The target was an N-acetyltransferase domain-containing protein from Enterobacterales.

Target sequence: MNHSDLSQCRVDTDRLLIAPFTAADADDVYQAITPTLTRFMNFEPEESPEAFANVWQGWLPLIREGEEAMFIARLRDGKGFVGMGGVHNLHSATPELGIWVKESLHGQGYGREIVQAMALWASERYRPQHFLYPVAEQNAPSRRIAESLGGVVAGRRENIKYDCVVYHLPPQL

Starting minibinder: MLTEREKRERELLKRFKKRYPGSKALARFLSLLFYFPGFLDQYPEETEGLTPEERAEFAFERAAE

Modelled complex:
């Protein structure tokens, strides 16, 4: 059922437990979002935990109604927050992927692991034509992730902070 | 260093967050549409001639669907 509640789904990998965002994750996420992290992301740090709650409270019904998938990645021991991923426009022919990894954990392959897991999960459930993966043009690590998963640059976008290349990533079945 | 466009966009963001706190439409709007105004190029007839604020309102309506 394409519009079913996603709150119970699991997208685990070799090193990661990946599950939809819950209110219990908010503090880890809030603390991890910094100006450095968001330099090449389409969001900004919020002013306070309360301001952040005004944003993430809206994620919960999207997950519950099966409309967007916002995932939290943790180390398999359950202790370490690693990052977030998202699969947006789930029901379109071209859903959009995004991820970020906590700064201190960059360079260890976690970003690719999260993207691949989400793409496999969404490919099986939604059978998209391809995924969109927009990446800031200067974000070489994120571009390498897209390319390693068979992505090719197929377009460009501009946002208020940076220019993007848009990869088309094939389904990962 | 913020450009005038960046200052305007951040001010629009603040207004939407105040107007729609905690809503799923706001969450989708922020994650998908606000920072990618080129996304609306798929709706050329609907967005022609709109002010930046009107474009943001149109984008928000798409997020609410």
């Amino acid at each position: 059922m394409n519009h079913s509640d996603l709150s119970q789904c699991r997208v685990d990998t070799d090193r990661l437990l990946i599950a939809p965002f819950t209110a219990a994750d908010a503090d880890d996420v809030y603390q991890a979002i910094t100006p450095t992290l968001t330099r090449f992301m389409n969001f900004e740090p919020e002013e306070s935990p309360e301001a952040f709650a005004n944003v993430w409270q809206g994620w919960l019904p999207l997950i519950r109604e099966g409309e967007e998938a916002m995932f939290i990645a943790r180390l398999r021991d359950g202790k370490g927050f690693v990052g977030m991923g998202g699969v947006h426009n789930l029901h379109s022919a071209t859903p959009e992927l995004g991820i970020w990894v906590k700064e201190s954990l960059h360079g260890q392959g976690y970003g690719r692991e999260i993207v691949q897991a989400m793409a496999l999960w969404a490919s099986e459930r939604y059978r998209p034509q391809h995924f969109l993966y927009p990446v800031a043009e200067q974000n070489a690590p994120s571009r390498r992730i897209a390319e390693s998963l068979g992505g090719v640059v197929a377009g460009r976008r501009e946002n208020i902070k940076y220019d993007c290349v848009v990869y088309h990533l094939p389904p990962q079945l | 260093m913020l450009t005038e466009r960046e200052k305007r966009e951040r001010e629009l963001l603040k207004r939407f967050k105040k107007r729609y706190p905690g809503s799923k439409a706001l969450a989708r709007f922020l994650s998908l549409l606000f920072y990618f105004p080129g996304f609306l190029d798929q709706y050329p007839e609907e967005t022609e001639g709109l002010t930046p604020e009107e474009r943001a309102e149109f984008a928000f309506e798409r997020a609410a669907e």

All structures and binding outcomes here were predicted by computation, and none came from measurement.

The first variant combined Y35F and P37A and was predicted to weaken binding relative to the starting design. Binder Tyr35, on helix 2, had rested against target Asn42 and Phe43, while Pro37 in the following loop had grazed target Glu158. The variant could not be placed reliably, leaving its contacts unknown. Losing either the tyrosine hydroxyl or the stiffness of proline may have been responsible.

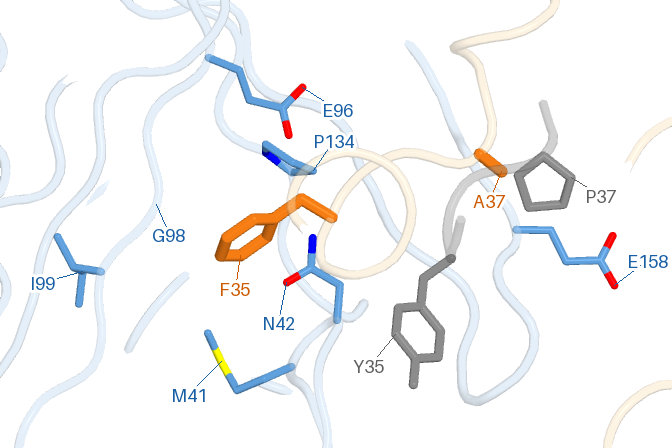
Y35F and P37A on the earlier pose near target Asn42 and Glu158, with old side chains in gray, new ones in orange and target residues in blue. Throughout, dashed lines are the polar contacts of just the one model drawn; the text follows the consensus of the predictions, so the two can differ.

With S23T and L33F, computed binding went up. Binder Thr23, in a loop, brushed target Asn54 and Gly58 just as serine had, and position 33 on helix 2 made no lasting contact before or after. The contacts therefore did not explain the gain. Both replacements were carried forward into the best design so far.

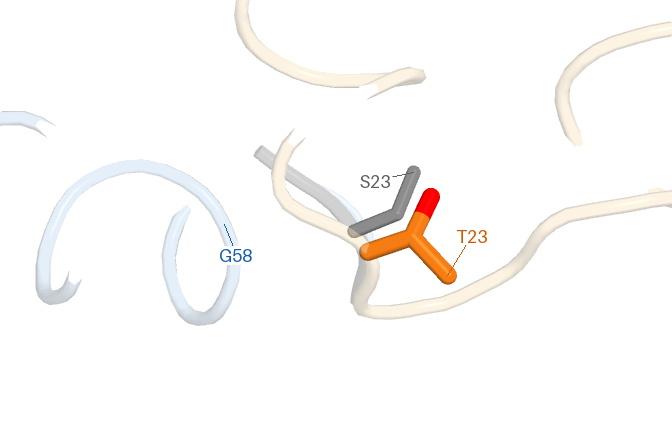
S23T beside target Gly58.

A27I with Y35L was strongly disfavored by the calculation. On helix 2, binder Ala27 had sat against target Gly58, and Tyr35 had met target Asn42 and Phe43, its backbone hydrogen-bonded to the former. No dependable pose emerged. Branched isoleucine may have crowded a close approach, or leucine may have been a poor substitute for a flat ring.

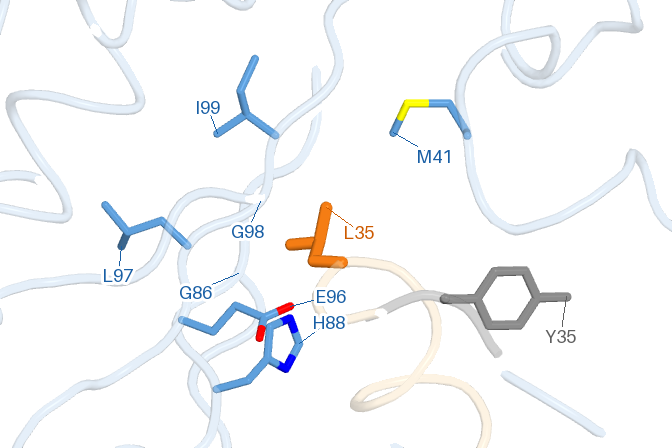
Y35L on the earlier pose, near target Met41, His88 and Glu96.

The pair E6D and G38R was predicted to impair binding. Binder Glu6 on helix 1 had lightly touched target Ile160 and Lys161, and Gly38 on helix 3 had just reached target Arg157. The new arrangement was uncertain, but a bulky, positive arginine could have been unwelcome beside another arginine.

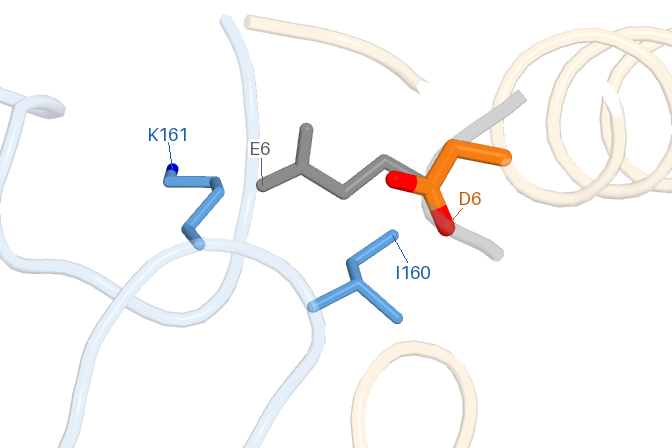
E6D with target Ile160 and Lys161.

Computed binding fell sharply with K17N and P37A. Binder Lys17 on helix 1 had formed a salt bridge with target Glu46, and Pro37 had skimmed target Arg157 and Asn159. The variant had no trustworthy placement, but neutral asparagine could not have kept that charge pair. Since P37A had also appeared in an inferior variant, either replacement could have contributed.

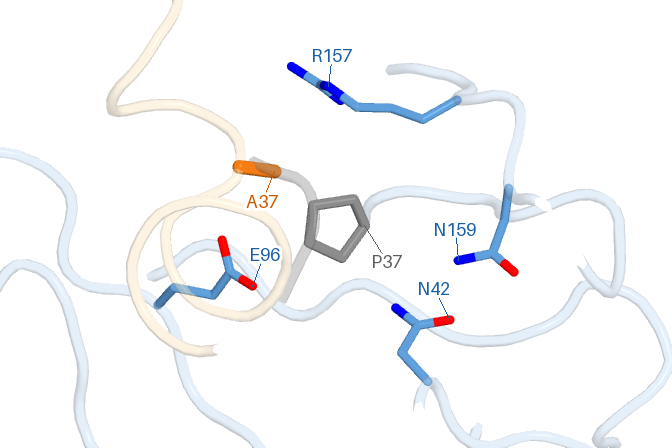
P37A on the earlier pose, near target Arg157 and Asn159.

A variant carrying R28E and F39Y was far inferior by the score. Binder Arg28 on helix 2 had lain against target Leu62 and paired with target Glu67, whereas Phe39 on helix 3 had only grazed target Glu96. The new contacts were unresolved, though reversing the charge at position 28 plausibly turned attraction into repulsion.

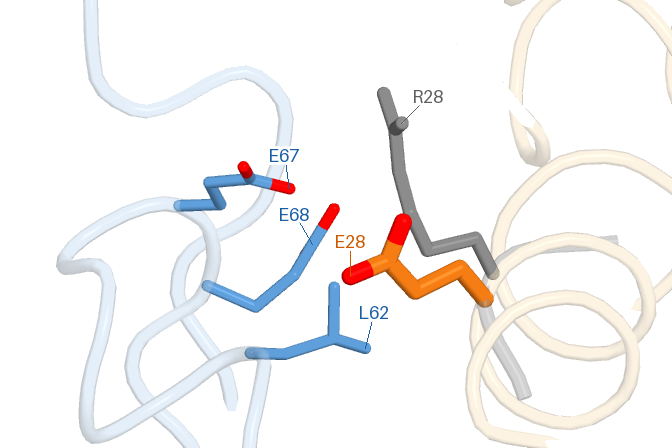
R28E on the earlier pose, with target Leu62, Glu67 and Glu68.

Together, F34A and Y35D were predicted to weaken binding greatly. Binder Phe34 had made slight contact with target Asn42, next to where Tyr35 met target Asn42 and Phe43. No clear pose was found. Stripping two neighboring rings from helix 2 probably cost packing surface, and a charged aspartate would have been expensive to bury against a phenylalanine.

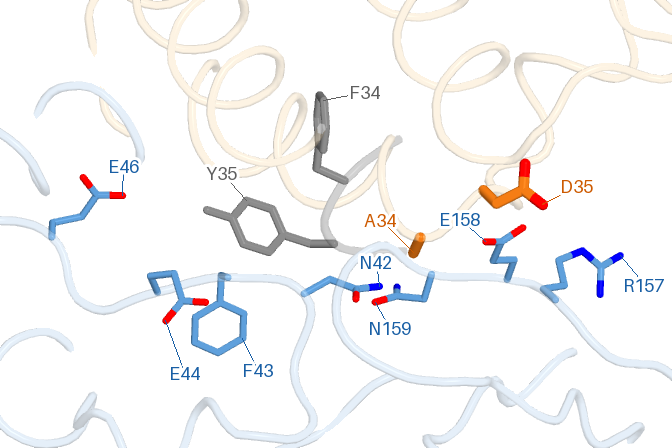
F34A and Y35D on the earlier pose, near target Asn42 and Phe43.

The calculation heavily disfavored K17R with L30Y. Binder Lys17 had paired with target Glu46, and Leu30 on helix 2 had made a hydrophobic contact with target Val55. Arginine preserved the charge, so its different shape, or the bulk of tyrosine against the valine, may have been the difficulty. Without a reliable pose, neither idea could be checked.

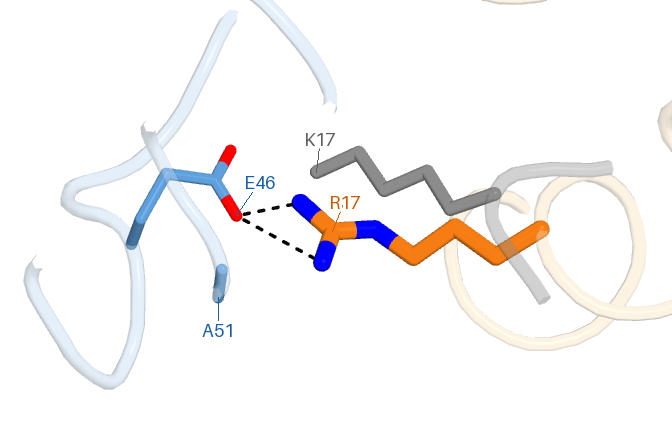
K17R near target Glu46 and Ala51.

When K17N was paired with L26Q, computed binding dropped steeply. Binder Lys17 again gave up the charge that had attracted target Glu46, while Leu26 on helix 2 had only brushed target Asn54. The variant's position was uncertain. Two large losses involving K17N suggested that the salt bridge mattered, although the replacement was never tested alone.

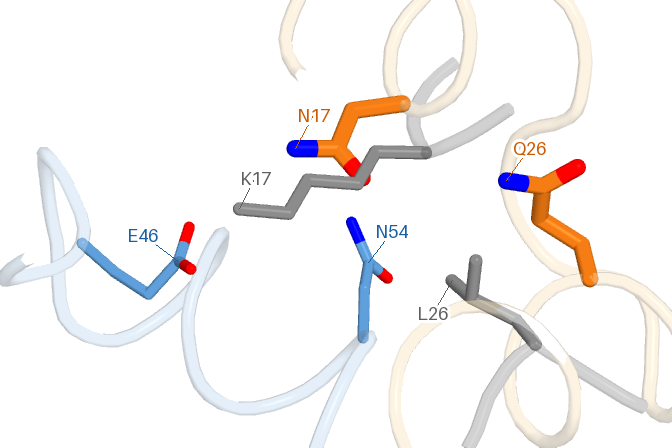
K17N and L26Q with target Glu46 and Asn54.

A27G with L32A was inferior by the score to the best design so far. Binder Ala27 had nestled against target Gly58, and Leu32 had marginally reached target Asn89. Both replacements trimmed nonpolar surface from helix 2, which may have loosened its fit, but no firm pose emerged and their effects could not be separated.

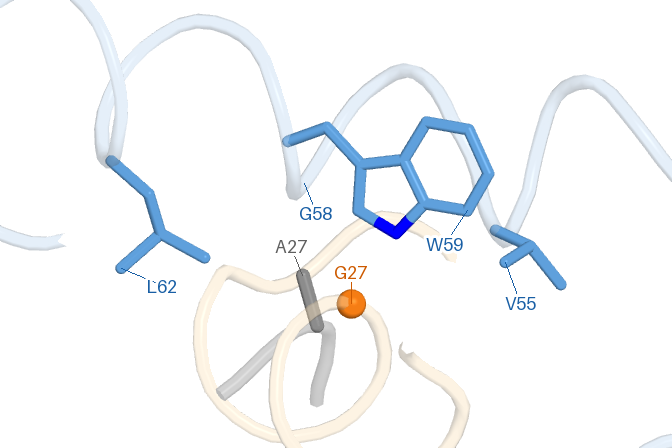
A27G among target Val55, Gly58, Trp59 and Leu62.

Introducing L26H and L30Y was predicted to impair binding severely. Binder Leu26 had skimmed target Asn54 and Leu30 had leaned on target Val55; where the larger, more polar rings went could not be established. Both variants containing L30Y lost heavily, consistent with the valine preferring a compact aliphatic partner, though each carried a second replacement.

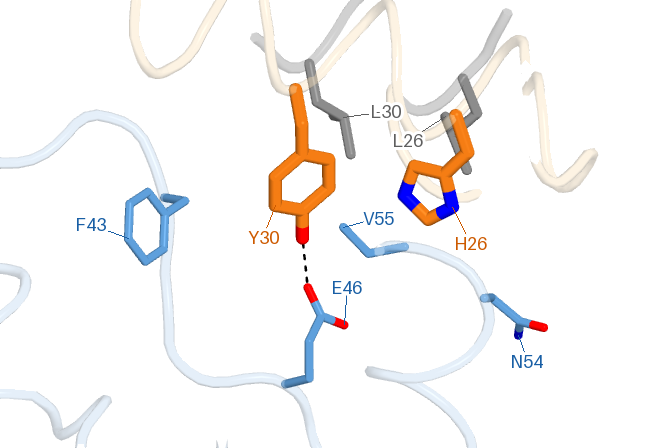
L26H and L30Y near target Phe43, Asn54 and Val55.

For R5Q with G22S, computed binding went down a long way. Binder Arg5 on helix 1 had lain along target Glu158 and Ile160, forming a salt bridge with the glutamate. In the loop, the backbone of binder Gly22 had hydrogen-bonded to that of target Asn54. The variant lacked a credible pose, perhaps because the charge was gone or because serine tolerated fewer backbone conformations than glycine.

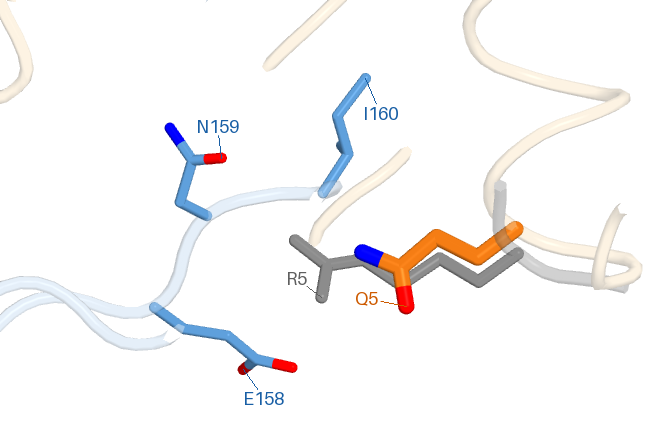
R5Q on the earlier pose, with target Glu158, Asn159 and Ile160.

The combination of F39Q and D41N was disfavored by the calculation. On helix 3, binder Phe39 had lightly touched target Glu96, and Asp41 had formed a salt bridge with target Arg157. Neither new amide kept a persistent contact. Asparagine nearly matched aspartate in shape, making the lost charge a plausible cause, though the missing ring could also have counted.

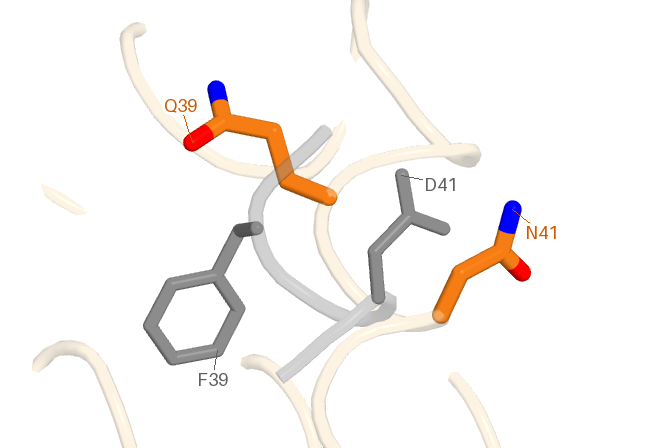
F39Q and D41N, with the old binder laid onto the new pose.

P21S with R28F proved much inferior by the score. Binder Pro21, in a loop, had rested on target Asn54, and Arg28 had engaged target Leu62 and Glu67. The new contacts could not be assigned. Phenylalanine might have suited the leucine but offered no charge for the glutamate, and serine may have slackened the loop.

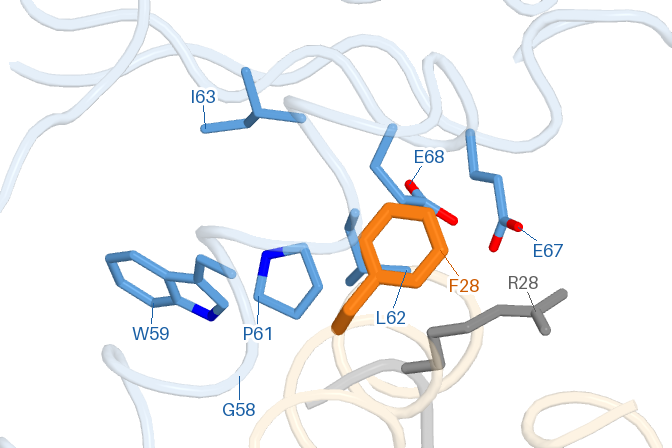
R28F on the earlier pose, near target Leu62 and Glu67.

The pair E9H and A27G was predicted to improve binding. On helix 1, binder Glu9 had contacted only target Ile160. His9 fitted against target Phe43, Glu44, Ile160 and Lys161, and hydrogen-bonded to target Glu44 and the backbone of target Asn42. Binder position 27 traded its packing against target Gly58 for glancing contact with target Asn54 and Val55.

The whole pose shifted as well. Binder Arg5 gained a hydrogen bond to the backbone of target Ile160 and contacts with target Lys161 and Tyr162, while binder Pro21 and Gly22 let go of target Asn54, and binder Lys24 left target Pro61. Exchanging an acid near target Glu44 for a ring able to donate hydrogen bonds was a plausible source of the gain, although glycine may have helped permit the shift. Both replacements joined the best design so far.

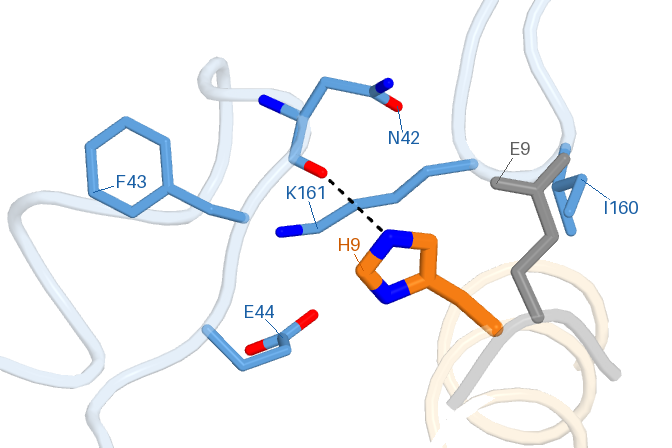
E9H among target Asn42, Phe43, Glu44, Ile160 and Lys161, with the old binder laid onto the new pose.

Adding P21K and Q42K was predicted to strengthen binding greatly. Binder position 21 had no stable contact as either proline or lysine, and position 42 on helix 3 went from a hydrogen bond with target Asn89 to a faint touch. Binder Ser31 also lost a hydrogen bond to the backbone of target Val55. These contacts did not account for the gain, though longer-range attraction to the site's acidic residues was one possibility. Both lysines were kept.

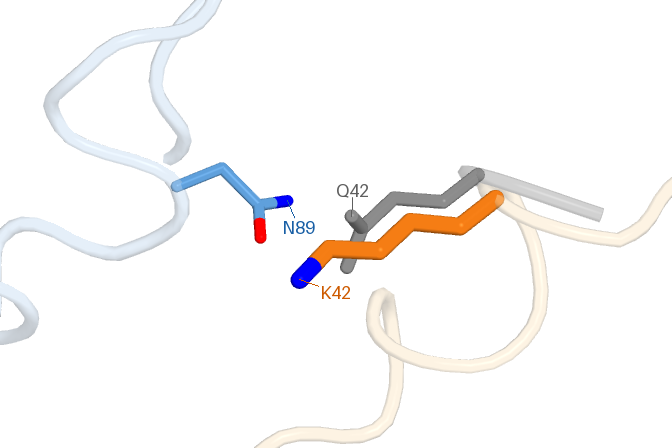
Q42K beside target Asn89.

That variant was the best overall, far superior to the start by the score, and its interface was predicted with confidence. It carried E9H, P21K, S23T, A27G, L33F and Q42K.

Final sequence: MLTEREKRHRELLKRFKKRYKGTKALGRFLSLFFYFPGFLDKYPEETEGLTPEERAEFAFERAAE

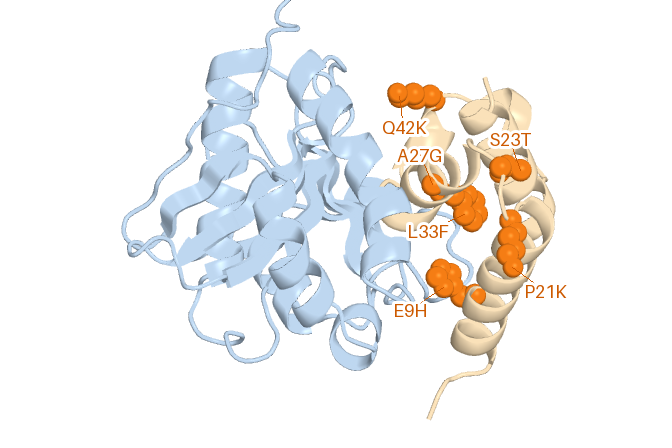
The final complex, with the target in pale blue, the binder in pale orange and side chains that differ from the start as orange spheres.

Against this target, the predictions favored a binder whose helix 1 spanned the target loops around Glu44 and Ile160. Binder His9 offered a ring that touched both loops, and Arg5 hydrogen-bonded to the target backbone while pairing with target Asp163. Complementary charges surrounded them: binder Arg10 and Lys17 met target Glu44 and Glu46, and binder Glu6 and, on helix 3, Asp41 met target Arg39 and Arg157.

Along helix 2 and the next loop, the favored side chains were largely nonpolar. Binder Leu30 gave target Val55 an aliphatic partner, Phe34 covered target Asn42 and Phe43, and Phe36 lay against target Glu68, Met70 and His88. Binder Tyr35 sat among target Phe43, Phe52, Val55 and Trp59 and hydrogen-bonded to target Glu46, a setting suited to an aromatic ring with a polar tip.

The calculation disfavored variants that replaced binder Tyr35, enlarged Leu30, made Leu26 polar, or exchanged Arg5, Lys17, Arg28, Pro37 or Asp41. Because replacements always came in pairs, each of these cautions remained an inference. Overall, the predictions favored a close-fitting aromatic and aliphatic patch, flanked by hydrogen-bond donors and by charges opposite to the target's own.